The starting design was an antibody Fv modelled against the toxin MazF. Its heavy chain reached across two neighbouring stretches of the target with all three CDR loops, while its light chain met one of those stretches through CDR-L1 and CDR-L3.

MazF target: MNRGELWTVSGGIYAQKPRPALIIQDDLFEASESVTLLPLTSHLTDAPLLRITVEPRSLNGLSHVSQIMVDKLTTVRRVNVGSRMGRVDSETMVAVEQSLAVFLGLAS

Starting Fv: VH: QVQLVQSGAEVKKPGASVKVSCKAFGYISSDDDIHWVRQAPGQGLEWVGWIDLYDSDTKYAQKFQGRVTMTRDTSISTAYMELSRLRSDDTAVYYCAREGTKTSVPGLDVWGQGTMVTVSS VL: DIQMTQSPSSVSASVGDRVTIACRASQDTYTNLNWYQQRPGKAPQLLIYAASRLASGVPSRFSGSGSGTDFTLTINSLQPEDFATYYCQQYYSQRKTFGGGTKLEIK

Backbone model:
Amino acid sequence: MNRGELWTVSGGIYAQKPRPALIIQDDLFEASESVTLLPLTSHLTDAPLLRITVEPRSLNGLSHVSQIMVDKLTTVRRVNVGSRMGRVDSETMVAVEQSLAVFLGLAS
Amino acid sequence: QVQLVQSGAEVKKPGASVKVSCKAFGYISSDDDIHWVRQAPGQGLEWVGWIDLYDSDTKYAQKFQGRVTMTRDTSISTAYMELSRLRSDDTAVYYCAREGTKTSVPGLDVWGQGTMVTVSS
Amino acid sequence: DIQMTQSPSSVSASVGDRVTIACRASQDTYTNLNWYQQRPGKAPQLLIYAASRLASGVPSRFSGSGSGTDFTLTINSLQPEDFATYYCQQYYSQRKTFGGGTKLEIK
């Protein structure tokens, strides 16, 4: 499980259906019992500072056009992380990191 | 500009293995993927599988599972497809093709020239 | 696996004609469909992605439509270079599948 990968996350508020999530924590913290991630949604919104659109590709394992929800940064227990779907490309990771820095007030 | 150049034609006997190479020239990102697609003489296209050039993750079509292995050597920008336990119906042109990130399109936008593999007794 | 069925298997047409080619998926693929053109003796080339979006450098006489299980490729005002075989390909599943192809021949 590495930064930039997409994994399914289940349990909690996602109840009955696993949802894609982007691993955002640095690989330095791989031994943690918790995993910090950004969930994805297929309910598309025109909000470029808070939503990063990802098209389905073999690389990422998505079946639907999806958005990374930068404003929904979440920490879950490792046991709630399911299967690896794939990874996002480097350009997408740069966009996510930039938007997250803005959202968290780190870009000033 | 990216070009994919494949190894030359192969003639094999049933039961043998073949390893086809696909060398990339020009810019290719570690975010790019290589797919393998074959075409039997006079027939349509058939997807064989896919490899992630960054971490070597693979997916294979169900009919090839257990007979195909896809690998890569990033030091020489080359992907490989090895098909084992060959039979006469494996006779086809084998293409490698790129699914690139630069254009953000989910399709195979660059194709190799194809490698003819002939399996005959 | 998702099965892709193309029709017709071949079509004869004249320069200037409009041609439509159909592709049907065995299950819902949303808009995750590509079209490829293969000229005789050549490797395939990407024509359309996401059911309706033209790949770079593709002439506007090509168009794609459809979603779910039923898709159509349309070529308006056929040119001599358009006589080729056309393949649809779904990418909704991680295991990709192609249609059987439609050969477009000069009448």

Binder residues are labelled heavy or light and numbered sequentially along each chain. Every structure and binding change described here was predicted by computation, and none was observed experimentally.

Along the first stretch, heavy D33, W50, E99 and T101 gathered around target R57, S58 and L59, while light Y30, N32 and Y92 met the target loop at S63 and H64. Along the second, heavy D31 and D52 formed salt bridges with target R87, and heavy D55 and D57 did the same with target R84. Each mutant was made from the running best and compared with it, beginning with this design.

Heavy W50D put a small acid in place of a CDR-H2 tryptophan that rested against target S58. Predicted affinity was far lower, and the starting design stayed. The mutant could not be placed reliably on the target, so its contacts were unknown. A likely explanation was that aspartate could not cover the surface the broad indole ring had covered, and brought a charge that was costly to shield from water.

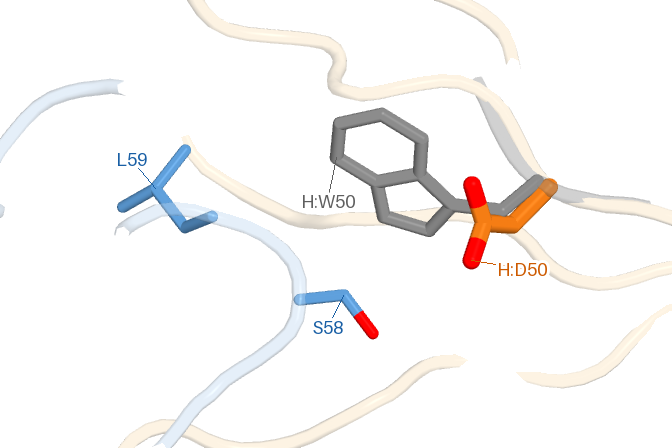
Heavy W50D beside target S58 and L59, with the old side chain gray, the new one orange and target residues blue. Each close-up shows one of several predicted models, with close polar atoms joined by dashes; the text goes by what most predictions agree on, which may be fewer bonds.

Light R53Y exchanged arginine for tyrosine in CDR-L2, where the arginine only grazed target E55. The mutation was predicted to weaken binding greatly and was dropped. No dependable model of the complex emerged. Opposite charges attract even without close contact, so the arginine may have contributed more near this glutamate than its marginal touch suggested.

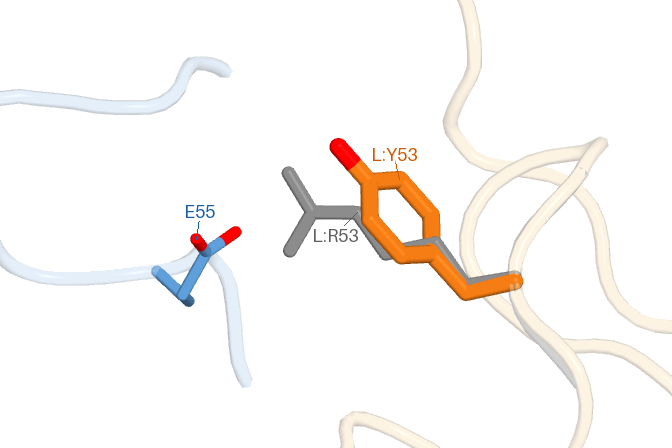
Light R53Y shown with target E55.

In CDR-L3, light Y92N replaced a tyrosine that lay against target S63 and hydrogen-bonded to it through its own backbone. The result was a large predicted loss, and tyrosine was retained. The mutant's binding geometry was uncertain. Since asparagine could in principle make the same backbone bond, the missing aromatic surface was the more plausible cause.

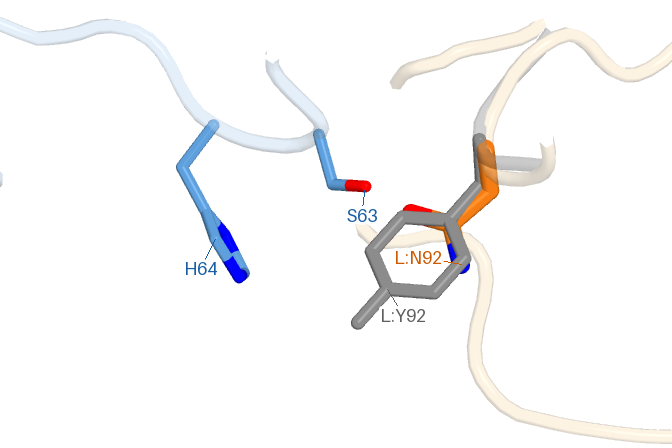
Light Y92N near target S63 and H64.

Heavy D31Y altered a CDR-H1 aspartate that formed a salt bridge with target R87, pressed against target D89 and S90, and hydrogen-bonded to both the side chain and backbone of that serine. Its charge also lay close to the like charge of target D89. Predicted affinity was much lower with tyrosine, so the running best did not change. No trustworthy arrangement was found for the mutant. Any relief from repulsion was probably outweighed by giving up the aspartate's polar network and having to accommodate a bulky ring.

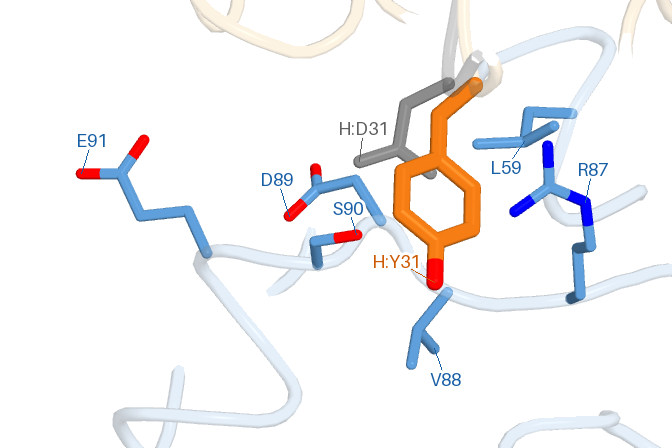
Heavy D31Y among target L59, R87, V88, D89, S90 and E91.

Heavy E99T shortened and neutralized a CDR-H3 glutamate that nestled against target R57 and S58. It had held the arginine by a salt bridge and a backbone hydrogen bond, and had bonded to the serine's side chain and backbone. A large predicted loss followed, and the mutant was set aside. Its position on the target was unresolved, but threonine presumably lacked both the reach and the charge to engage these two residues together.

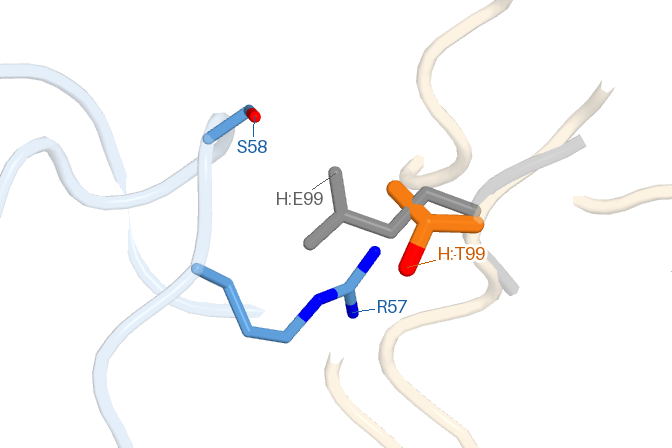
Heavy E99T with target R57 and S58.

Light N32Q added one methylene to a CDR-L1 asparagine that hydrogen-bonded to the backbone of target S63. This was predicted to weaken binding sharply, and asparagine stayed. The new contacts could not be assigned with confidence. A backbone partner has little freedom to move, so the longer side chain may have carried its amide past the position needed for the bond.

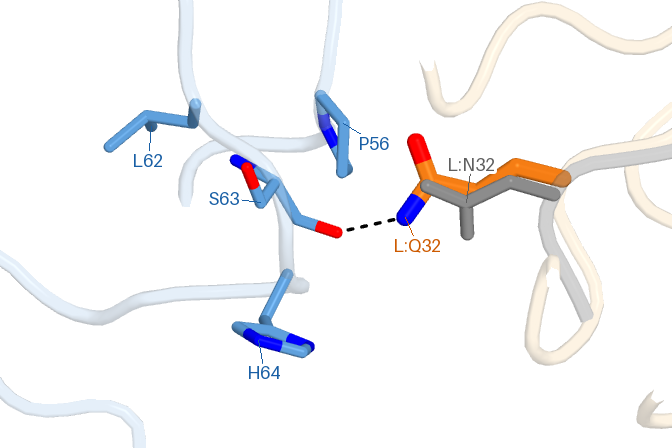
Light N32Q alongside target P56, L62, S63 and H64.

Heavy S104K placed a long, positive side chain in CDR-H3, where serine had made only faint contact with target E55. Predicted affinity was higher, and this mutant became the running best. The lysine formed a salt bridge with E91, on a target helix. Its length and charge probably let it reach an acidic partner that serine could not use, while sacrificing little.

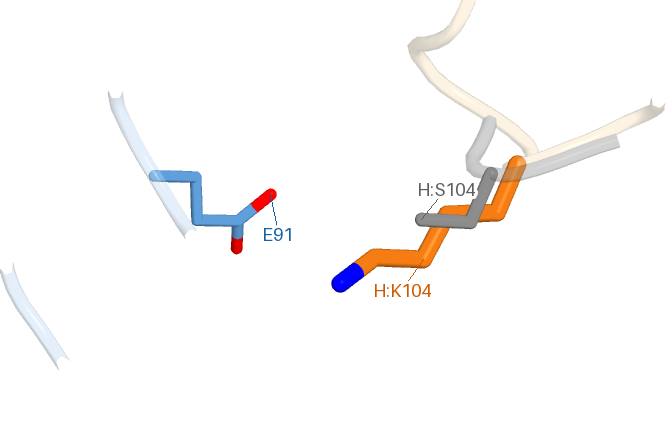
Heavy S104K and target E91.

Light Y30S removed a CDR-L1 aromatic ring that leaned on target H64. The mutation was predicted to strengthen binding and was carried forward with heavy S104K. Serine scarcely reached the histidine, and elsewhere heavy D31 lost its close fit against target S90. These reduced contacts did not explain the predicted gain.

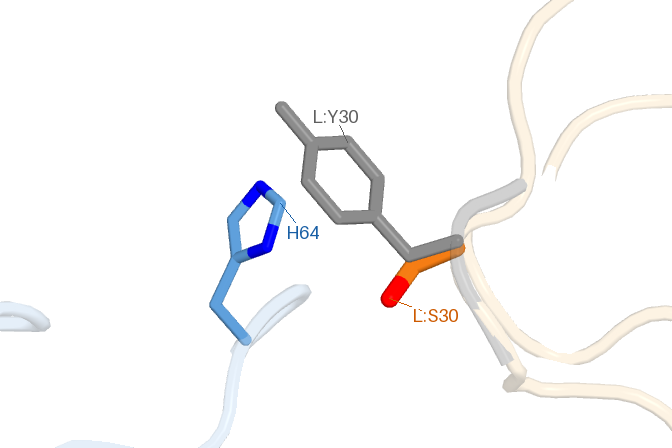
Light Y30S next to target H64.

Heavy E99Y tested an aromatic residue at the glutamate that, in the running best, paired with target R57 and hydrogen-bonded to target S58. Predicted affinity was far lower, and glutamate was kept. The computation did not settle on a reliable complex. With both small threonine and large tyrosine faring poorly, the likeliest common cause was the absence of a carboxylate that could accept hydrogen bonds while balancing the arginine.

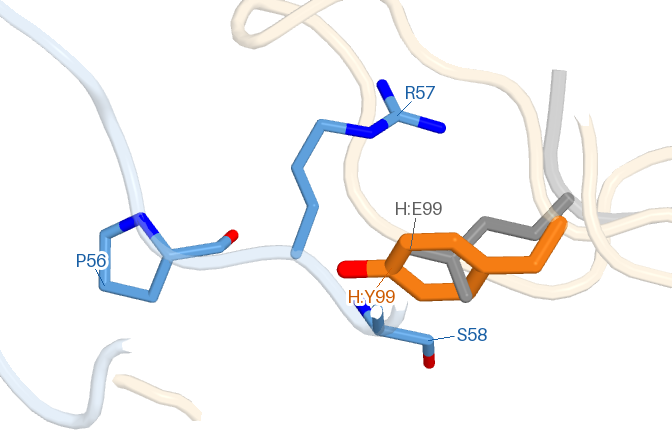
Heavy E99Y beside target P56, R57 and S58.

Light K96Q substituted a neutral amide for a CDR-L3 lysine that just brushed target S58. Predicted affinity was essentially unchanged, so the mutation was not adopted. Glutamine hydrogen-bonded to target S58, heavy D31 regained its fit against target S90, and heavy E99 added packing and a backbone hydrogen bond with target R57. The extra contacts brought no clear benefit, perhaps because interface hydrogen bonds often merely replace bonds to water.

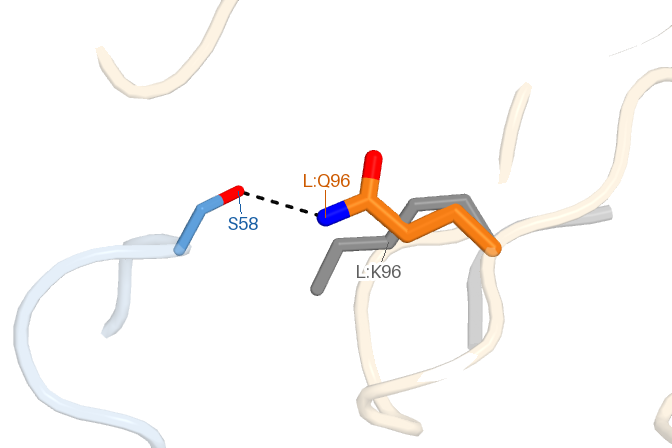
Light K96Q shown with target S58.

Heavy D31V introduced a compact hydrophobic residue where aspartate still bridged to target R87, bonded to target S90 and sat against the like-charged target D89. It produced a large predicted loss and was discarded. No reliable picture of its contacts was available. Because valine is much smaller than tyrosine, bulk alone was unlikely to account for both results at this position, which pointed instead to the aspartate's charge and hydrogen bonds.

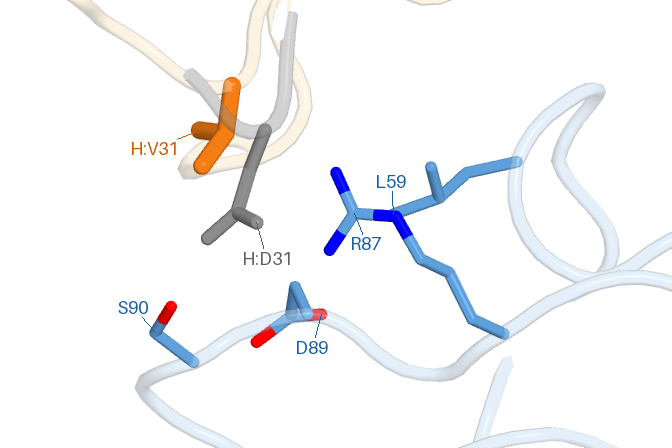
Heavy D31V among target L59, R87, D89 and S90.

Also in CDR-H1, heavy D33L put a hydrophobic residue in place of an aspartate that hydrogen-bonded to the backbone of target L59. This gave a predicted gain, and leucine joined heavy K104 and light S30 in the running best. It fitted against target S58 and L59. Elsewhere, heavy E99 gained packing against target S58 and light R53 formed a salt bridge with target E55. Nonpolar contact beside the target's leucine was probably worth more than a hydrogen bond that required a charged group to shed water.

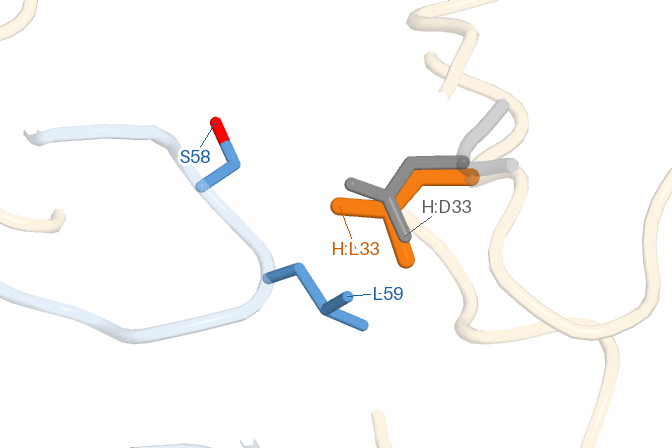
Heavy D33L with target S58 and L59.

Heavy G100Q added a side chain to a CDR-H3 glycine whose backbone hydrogen-bonded to target R57. The change was predicted to weaken binding, and glycine remained. The backbone bond survived, heavy T103 made another to the same arginine, and heavy T101 shifted its contact from target D89 to target L59. However, the salt bridges from heavy K104 to target E91 and from light R53 to target E55 disappeared. Glycine may have allowed a loop shape that kept those charged pairs aligned.

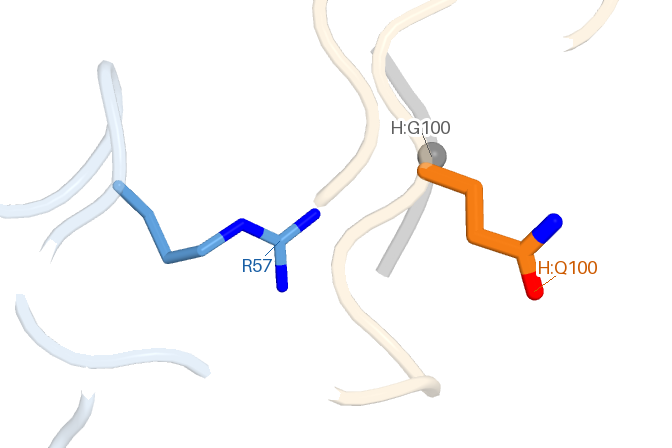
Heavy G100Q near target R57.

Heavy L33E placed an acid, longer than the original aspartate, where leucine lay against target S58 and L59. Predicted affinity was lower, so leucine was retained. Glutamate preserved that packing, hydrogen-bonded to the backbone of target L59 and formed a salt bridge with target R57, to which heavy E99 and T101 also gained hydrogen bonds. The contacts alone did not account for the result. Since both acids ranked below leucine, the cost of partly burying a carboxylate here may have exceeded what its polar bonds returned.

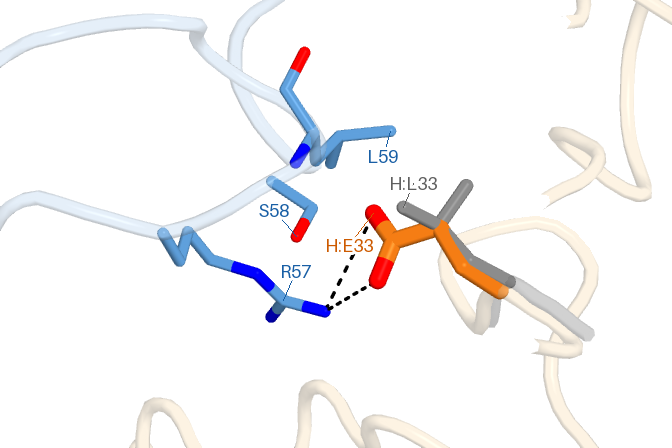
Heavy L33E alongside target R57, S58 and L59.

Light Y91R brought a positive charge into CDR-L3 at a tyrosine that made only glancing contact with target P56. The predicted loss was large, and the running best stood. Arginine hardly touched target S58, and the salt bridge between light R53 and target E55 was lost. The tyrosine may have supported the surrounding loops, or the added charge may have been unwelcome near target R57, though the contacts established neither explanation.

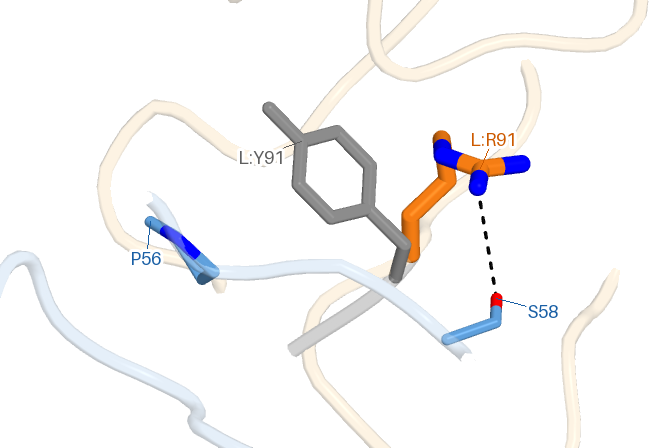
Light Y91R with target P56 and S58.

Heavy T101N swapped a CDR-H3 threonine resting on target D89 for asparagine. Predicted affinity stayed about the same, and threonine was kept. Asparagine maintained the packing and hydrogen-bonded to target R57 and D89. Meanwhile, heavy G100 lost its backbone bond to target R57, and heavy K104 came close to that arginine's like charge. The favorable and unfavorable changes plausibly cancelled.

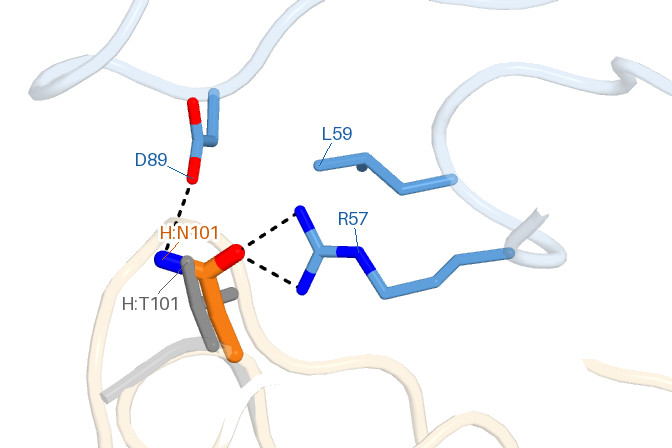
Heavy T101N beside target R57, L59 and D89.

The best design of the series carried heavy D33L, heavy S104K and light Y30S. Its predicted affinity was far higher than that of the starting design, and its interface was modelled with confidence.

Final Fv: VH: QVQLVQSGAEVKKPGASVKVSCKAFGYISSDDLIHWVRQAPGQGLEWVGWIDLYDSDTKYAQKFQGRVTMTRDTSISTAYMELSRLRSDDTAVYYCAREGTKTKVPGLDVWGQGTMVTVSS VL: DIQMTQSPSSVSASVGDRVTIACRASQDTSTNLNWYQQRPGKAPQLLIYAASRLASGVPSRFSGSGSGTDFTLTINSLQPEDFATYYCQQYYSQRKTFGGGTKLEIK

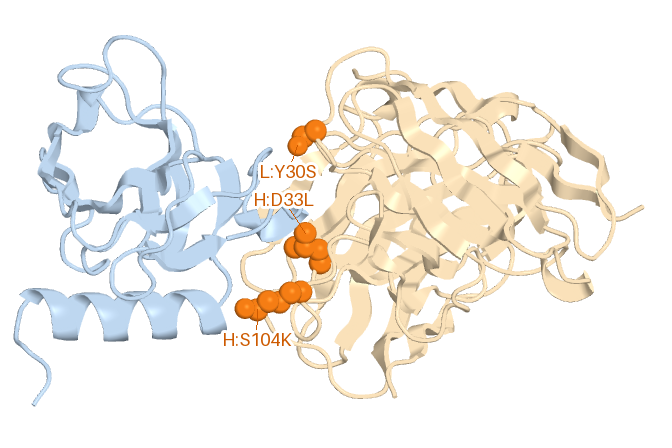
The whole final complex, with MazF pale blue, the Fv pale orange and the side chains that differ from the start as orange spheres.

Taken together, the predictions favored acids where they could combine a salt bridge with a network of hydrogen bonds: heavy D31 at target R87 and S90, and heavy E99 at target R57 and S58. Heavy D52, D55 and D57 also paired with target arginines, although they were never varied. Positive side chains were preferred at heavy K104 and light R53, opposite target E91 and E55. Around target S58 and L59, the preference was for nonpolar surface from heavy L33 and W50, while the target loop at S63 and H64 was best served by the short amide of light N32, the ring of light Y92 and a small serine at light position 30.

The predictions argued against removing the acids at heavy positions 31 and 99, placing acids at heavy positions 33 and 50, putting glutamine in place of heavy G100, or treating light R53 and Y91 as expendable because their contacts looked slight. Extra hydrogen bonds from light position 96 or heavy position 101 made little difference. What they favored overall was a binder that kept its charged anchors, met target L59 with a hydrophobic side chain and reached target E91 with a positive one.